The binder covers a face of β-strands and neighbouring loops on an ATPase from Rhodocyclales, a surface where nonpolar and aromatic side chains lie among charged ones. The target sequence, which may be a single domain, is: MSRHSKATSSHPVRHDRLIQEHRHDPYAERAKPAEPAACPDCGAVFHGGRWRQGTAAADAHARVCPACKRVRDKFPAGVVMIGGEFGAAEKDEYLRLIEHEANAEGGEHAIERIMDIDEEDGTLVVTTTGVHLARRIGEALQHAHRGLLEFKYSDSECFVRVYFWH

The starting design is a 117-residue nanobody: QVQLVESGGGLVQSGDSLRLSCTASGRTFGIYIMGWYRQAPGKRRELVADIILRKYLKYADSVKGRFTISRDNTKDTVYLQMNSLKPEDTAVYYCNAQGNTPRLNYWGKGTQVTVSS

Co-folded model of the target and the binder:
Amino acid sequence: MSRHSKATSSHPVRHDRLIQEHRHDPYAERAKPAEPAACPDCGAVFHGGRWRQGTAAADAHARVCPACKRVRDKFPAGVVMIGGEFGAAEKDEYLRLIEHEANAEGGEHAIERIMDIDEEDGTLVVTTTGVHLARRIGEALQHAHRGLLEFKYSDSECFVRVYFWH
Amino acid sequence: QVQLVESGGGLVQSGDSLRLSCTASGRTFGIYIMGWYRQAPGKRRELVADIILRKYLKYADSVKGRFTISRDNTKDTVYLQMNSLKPEDTAVYYCNAQGNTPRLNYWGKGTQVTVSS
């Protein structure tokens, strides 16, 4: 099992893809909402030019945040597919890692969240509202469980597919 | 192996509609993403629409609001309803199916859609 060869091939494009993600994200806001604003769906607050967790002012006007727009549209930015042979204990560990990464990312970026976690035909499938969270989940799985990790970023959209094979 | 067979292409006028279909056969177990790509002469193949786990729908910006992807309950057939067609939609449309590794990636032979002005 070669963790370093997969990580090397996956990691070199990260900074370039982050720049392209911001330019190509159909849910990126072209005009910033007037402050104070709060998302009526999740409660995130737009303050200081970005969406954050926080307490909305009583007079904050409603503006659906980019993450909740993706949830409403069922339009994920990331898909993590966890496959291979794993038992119940390993599955529980994967789910705990996924939640840990989501909580850590959400504290920094309120618009990076899990949309859903599904299981079909022995594969766990995680959908996210942001590319960074999907990438972090894949990296956390690779670090903890010694699987094969691969990334496929879209050339023209803010979208990533993350494959982890145990 | 999975084989994908597209149908429904043709020559139409601007403003018309077409419905493409793609039927998967073979070992379709483990297919999680199905969708449509298109390629116009001299251009790269581009995503048109995907359906993920039968419930998440992604569309290219150029087709959003005009095209609709759907999948029947058997999960062996996906459709692309193309309304308000424009000459810019002229391309070969390819069905795509993807599994849980990048190597499980299957393509149809494509179907030509030509939209005249």
């Amino acid at each position: 099992m070669s963790r370093h060869s997969k990580a090397t091939s996956s990691h070199p494009v990260r900074h370039d893809r982050l720049i392209q993600e911001h330019r190509h994200d159909p849910y990126a806001e072209r005009a910033k909402p007037a402050e104070p604003a709060a998302c009526p769906d999740c409660g995130a607050v737009f303050h200081g030019g970005r969406w954050r967790q926080g307490t909305a002012a009583a007079d904050a006007h409603a503006r659906v945040c980019p993450a909740c727009k993706r949830v409403r549209d069922k339009f994920p930015a990331g898909v993590v597919m966890i496959g291979g042979e794993f038992g119940a204990a390993e599955k529980d560990e994967y789910l705990r890692l996924i939640e840990h990464e989501a909580n850590a990312e959400g504290g920094e970026h309120a618009i990076e969240r899990i949309m859903d976690i599904d299981e079909e035909d022995g594969t766990l499938v995680v959908t996210t509202t942001g590319v960074h969270l999907a990438r972090r989940i894949g990296e956390a799985l690779q670090h903890a469980h010694r699987g094969l990790l691969e990334f496929k970023y879209s050339d023209s959209e803010c979208f990533v597919r993350v494959y982890f094979w145990h | 192996q999975v084989q994908l067979v597209e149908s429904g292409g043709g020559l139409v006028q601007s403003g018309d509609s077409l419905r493409l279909s793609c039927t998967a056969s073979g070992r379709t177990f483990g297919i999680y993403i199905m969708g449509w790509y298109r390629q116009a002469p001299g251009k790269r193949r581009e995503l048109v629409a995907d359906i993920i786990l039968r419930k998440y729908l992604k569309y290219a910006d150029s087709v959003k609001g005009r095209f609709t992807i759907s999948r029947d309950n058997t999960k062996d057939t996906v459709y692309l309803q193309m309304n308000s067609l424009k000459p810019e939609d002229t391309a070969v449309y390819y069905c795509n199916a993807q599994g849980n590794t990048p190597r499980l990636n299957y393509w149809g032979k494509g179907t030509q859609v030509t939209v005249s002005s």

Numbering runs sequentially along each chain and follows no antibody scheme. Every structure here is modelled, and every binding outcome is predicted from those models rather than measured. Each step makes one swap in the template, the best design so far.

## Step 1: R103 in CDR3

The R103->N variant is predicted to bind the target worse than the starting design. Binder R103 forms a salt bridge with target E150, which a short, neutral asparagine cannot reproduce. That loss is a plausible cause, although the variant cannot be placed reliably on the target.

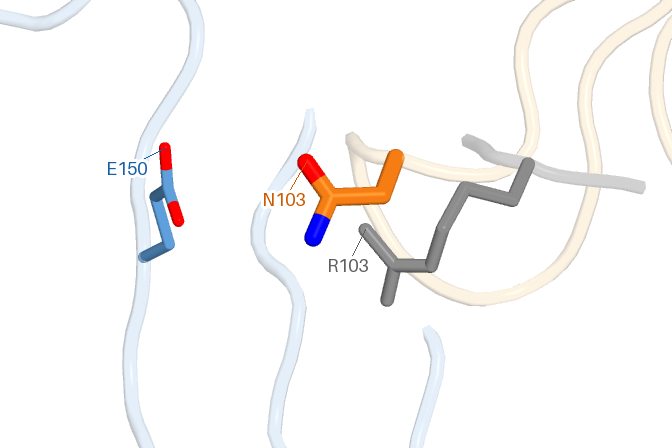
R103->N beside target E150, with the old side chain gray, the new one orange and the target residue blue. In every panel, a dashed line is a polar contact in that particular model; the text follows the consensus of the predictions, so the two can differ.

## Step 2: Y56 in CDR2

For Y56->W, the prediction is greatly enhanced binding. The tyrosine rests against target K74, P76, M115 and T127 and hydrogen-bonds to D116. Tryptophan keeps those four neighbours and trades the bond for packing against D116, while binder K64 gains a hydrogen bond to target Y27. The indole may fit this partly nonpolar patch better. The variant becomes the template.

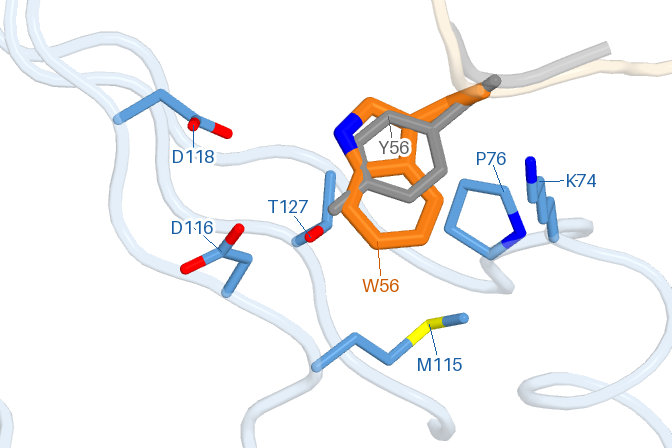
Y56->W among target K74, P76, M115, D116 and T127.

## Step 3: F29 in CDR1

F29->A yields a tighter binder in the model and is carried forward. Either side chain only grazes target D121. Elsewhere, binder Y32 gains contact with target V125, and binder N100 loses contact with target W165. Removing a bulky, little-used ring may let CDR1 settle more favorably.

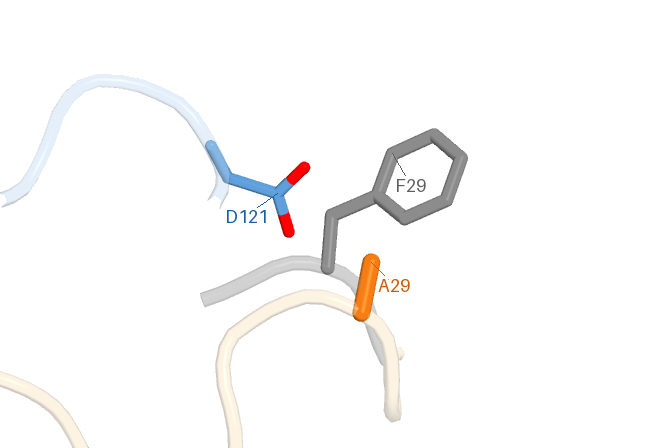
F29->A beside target D121.

## Step 4: I33 in CDR1

Against the template, I33->T is computed to be worse. Isoleucine packs against target M81, whereas the smaller, polar threonine scarcely reaches M81 or R161, and binder Q98 loses its hydrogen bond to R161. New salt bridges, including binder D50 with target R161, apparently do not make up for the lost contacts.

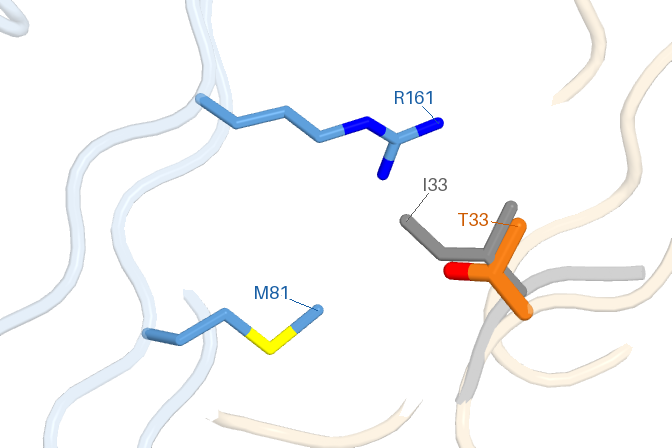
I33->T near target M81 and R161.

## Step 5: W56 in CDR2

With W56->H present, the binder's hold is expected to stay about the same, and the template keeps tryptophan. Histidine gives up target K74 but still meets P76, M115, D116 and T127, hydrogen-bonding to the last two. These bonds may compensate for a smaller ring, so size alone does not explain tryptophan's advantage over tyrosine.

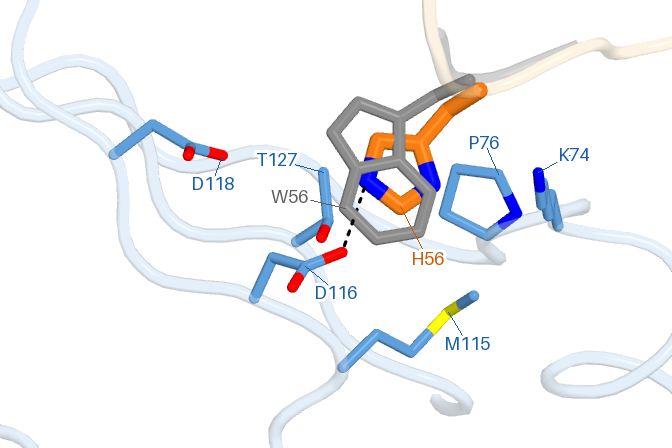
W56->H among target K74, P76, M115, D116 and T127.

## Step 6: K58 in CDR2

As for K58->R, the modelled binder grips more tightly, and the swap joins the template. Both side chains lie against target F75 and F159, but arginine lacks lysine's salt bridge with E157. Its flat guanidinium group may suit the aromatic rings better, though the contacts alone do not explain the gain.

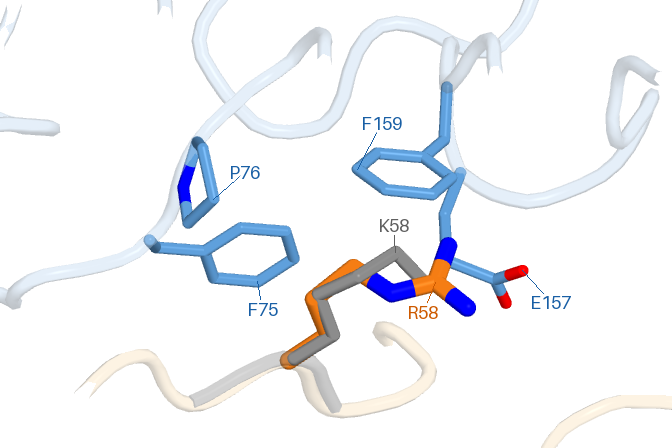
K58->R near target F75, E157 and F159.

## Step 7: L53 in CDR2

The L53->F variant is predicted to bind less well. Leucine sits against target D118, E120 and V125, while phenylalanine exchanges D118 for M81. Binder Y32 and I33 both lose M81, and Y32 also loses V125, which suggests that the ring crowds its CDR1 neighbours off the nonpolar patch.

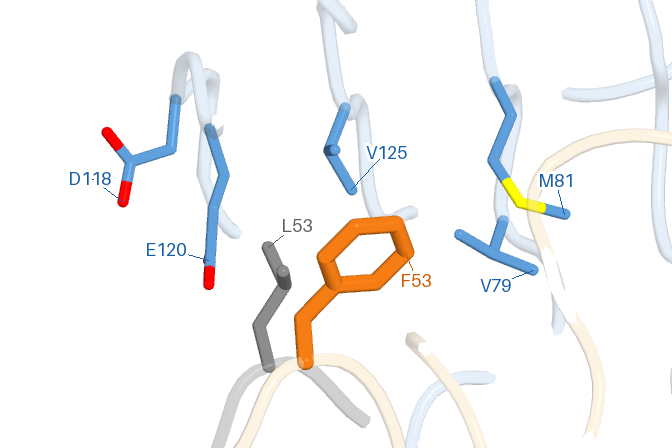
L53->F among target M81, D118, E120 and V125.

## Step 8: T101 in CDR3

For T101->P, the model indicates sharply reduced binding. Threonine leans on target W165, but proline meets E150 instead, and the binder shifts on the target. Binder Y32 loses its hydrogen bonds to target T123 and the E120 backbone. Proline's constrained backbone probably reshapes CDR3, with consequences that reach CDR1.

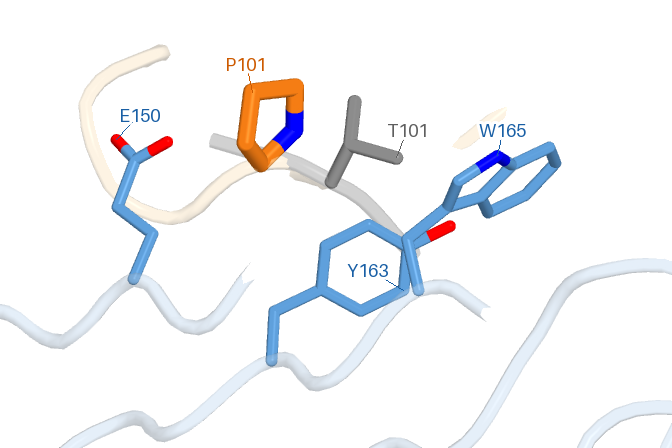
T101->P near target E150, Y163 and W165.

## Step 9: A29 in CDR1

A29->V yields a binder predicted to be about equivalent to the template, so alanine stays. Valine, like alanine, only brushes target D121. This peripheral position seems to accept either compact side chain more readily than the original phenylalanine.

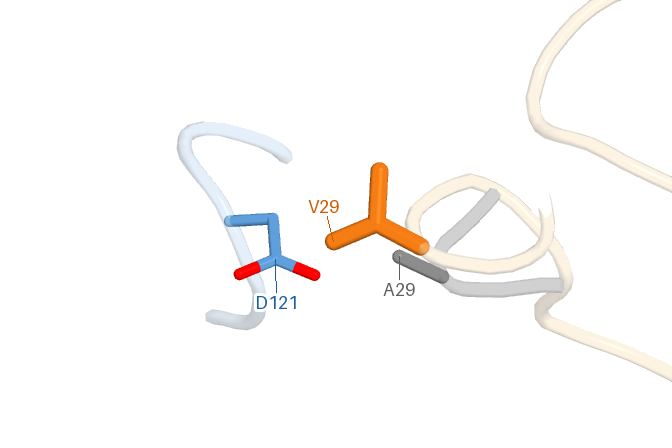
A29->V beside target D121.

## Step 10: N100 in CDR3

Relative to the template, N100->Y comes out worse in the prediction. In the current template, asparagine hydrogen-bonds to target T123 and again contacts W165. Tyrosine keeps W165 and reaches G83 but forfeits the bond, while binder Y32 loses target V125. A small polar group seems more useful here than added surface.

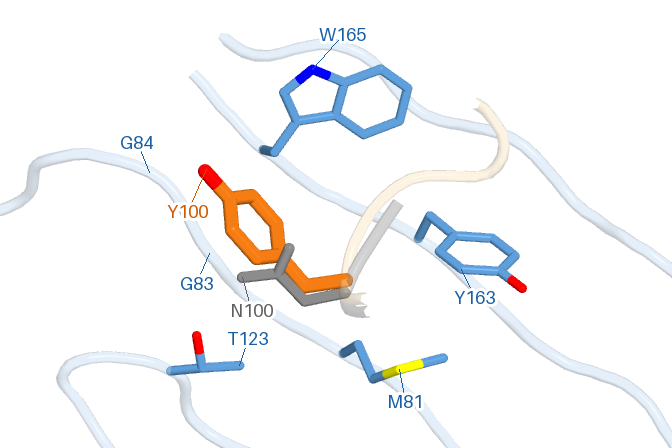
N100->Y near target G83, T123 and W165.

## Step 11: N100 in CDR3

With N100->W in place, the hold is expected to loosen. Tryptophan spreads over target G83, G84 and W165 without the bond to T123. Binder Y32 and I33 lose target M81, and Y32 loses V125. Both aromatic replacements thus appear to sacrifice a specific bond and disturb CDR1 packing.

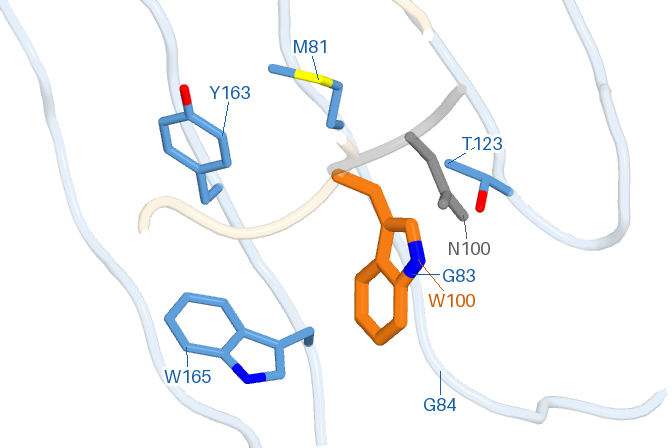
N100->W near target M81, G83, G84, T123 and W165.

## Step 12: G99 in CDR3

In the case of G99->S, predicted binding is far looser. Glycine makes only glancing contact with target M81 and Y163, and the serine variant has no dependable modelled placement, so contacts cannot explain the result. The loop may need a backbone conformation that favors glycine, or may lack room for a side chain.

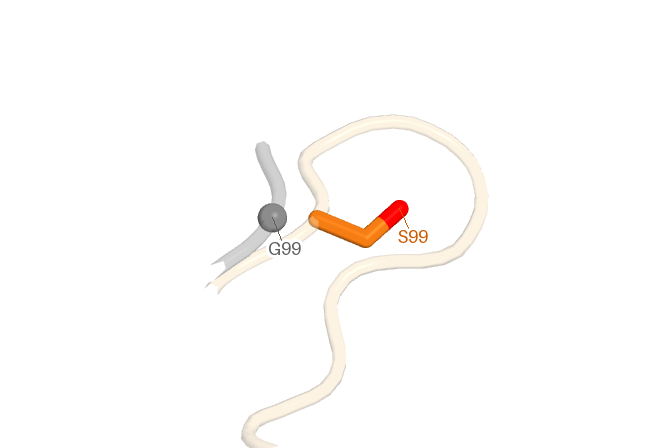
G99->S, with no target residue close enough to be drawn.

## Step 13: Q98 in CDR3

The Q98->H variant is predicted to bind about as well as the template, which retains glutamine. Histidine preserves the hydrogen bond to target R161 and adds packing against it, as does binder I33. Either residue can accept a bond from arginine, and the extra contact brings no evident benefit.

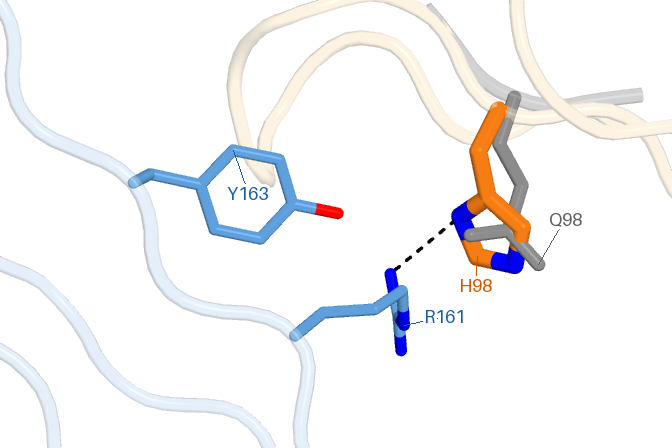
Q98->H near target R161 and Y163.

## Step 14: R54 in CDR2

For R54->I, the computed effect on binding is negligible, and arginine stays. The salt bridge with target E120 disappears and isoleucine finds no stable partner, although binder I52 gains contact with target V79. Either the bridge contributes little, as is common for exposed ion pairs, or the new packing offsets its loss.

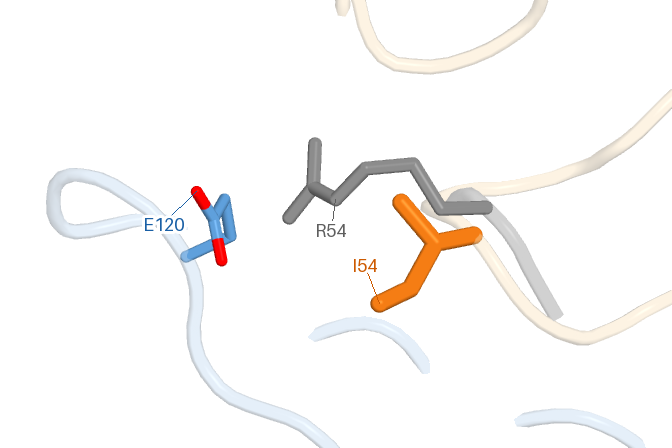
R54->I beside target E120.

## Step 15: I33 in CDR1

I33->A yields a looser binder in the model. Alanine loses target M81 and only skims R161. Binder Q98 moves its hydrogen bond from target R161 to Y163, and binder P102 parts from target K152. Together with the threonine result, this suggests that position 33 needs enough nonpolar bulk to reach M81.

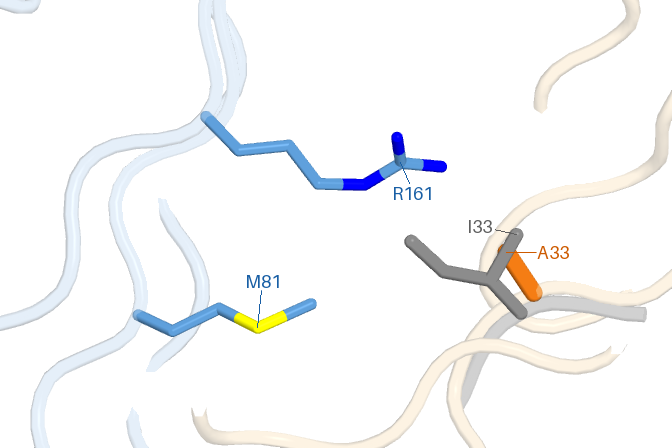
I33->A near target M81 and R161.

## Step 16: P102 in CDR3

Set against the template, P102->I is predicted to be roughly equivalent and is not adopted. Proline contacts target E150, K152 and Y163, and isoleucine keeps the latter two. Nonpolar contact with those side chains appears sufficient, without any special need for the proline ring.

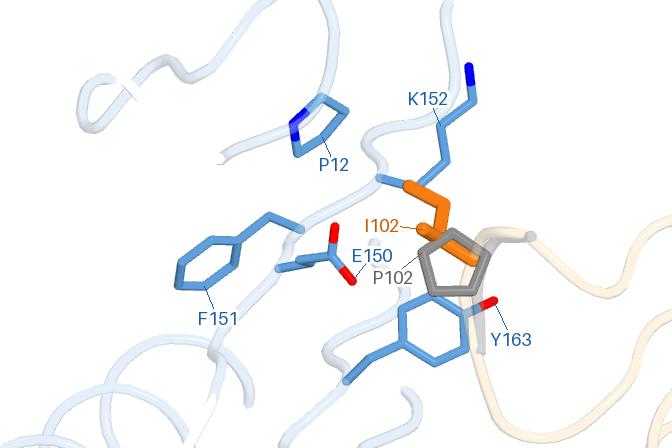
P102->I near target E150, K152 and Y163.

## Step 17: R58 in CDR2

With R58->N introduced, the binder's hold is expected to weaken. Asparagine still touches target F75 and F159, but binder I52 moves from target F159 to V79, and binder W56 gains a hydrogen bond to target D118. The short amide may cover the aromatic pair less effectively than arginine does.

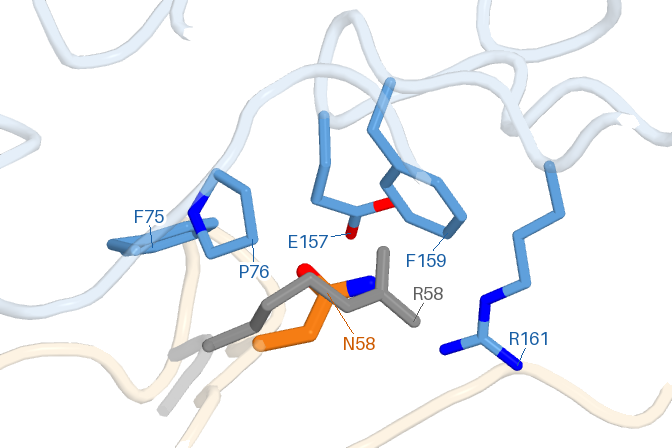
R58->N near target F75, E157 and F159.

## The resulting design

The best design carries F29->A + Y56->W + K58->R and is predicted to bind far better than the start, with a confidently modelled interface. Its sequence is: QVQLVESGGGLVQSGDSLRLSCTASGRTAGIYIMGWYRQAPGKRRELVADIILRKWLRYADSVKGRFTISRDNTKDTVYLQMNSLKPEDTAVYYCNAQGNTPRLNYWGKGTQVTVSS

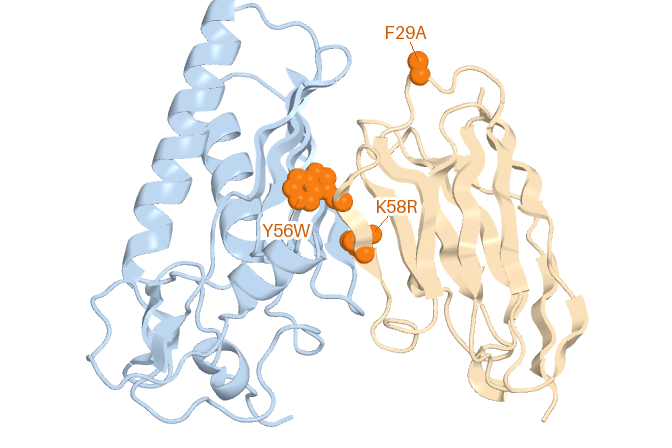
The final complex, with the target pale blue, the binder pale orange and the side chains changed from the start as orange spheres.

In CDR2, the predictions favor tryptophan or histidine at 56, against target P76, M115, D116 and T127, and arginine at 58, against target F75 and F159. The target patch around M81 and V125 is best served by binder Y32, I33 and L53 together, with the branched nonpolar side chains at 33 and 53 left intact. Peripheral position 29 does better with a compact residue.

In CDR3, they favor glycine at 99, asparagine at 100 for its bond to target T123, threonine at 101 beside target W165, and arginine at 103 opposite target E150. Binder positions 54, 98 and 102 each tolerate the one alternative tried.

The models argue against shrinking residue 33, placing aromatic rings at 53 or 100, putting asparagine at 58 or 103, and constraining CDR3 with serine at 99 or proline at 101. On this surface, a larger side chain is predicted to be a poor trade when its new contacts cost the neighbouring residues theirs.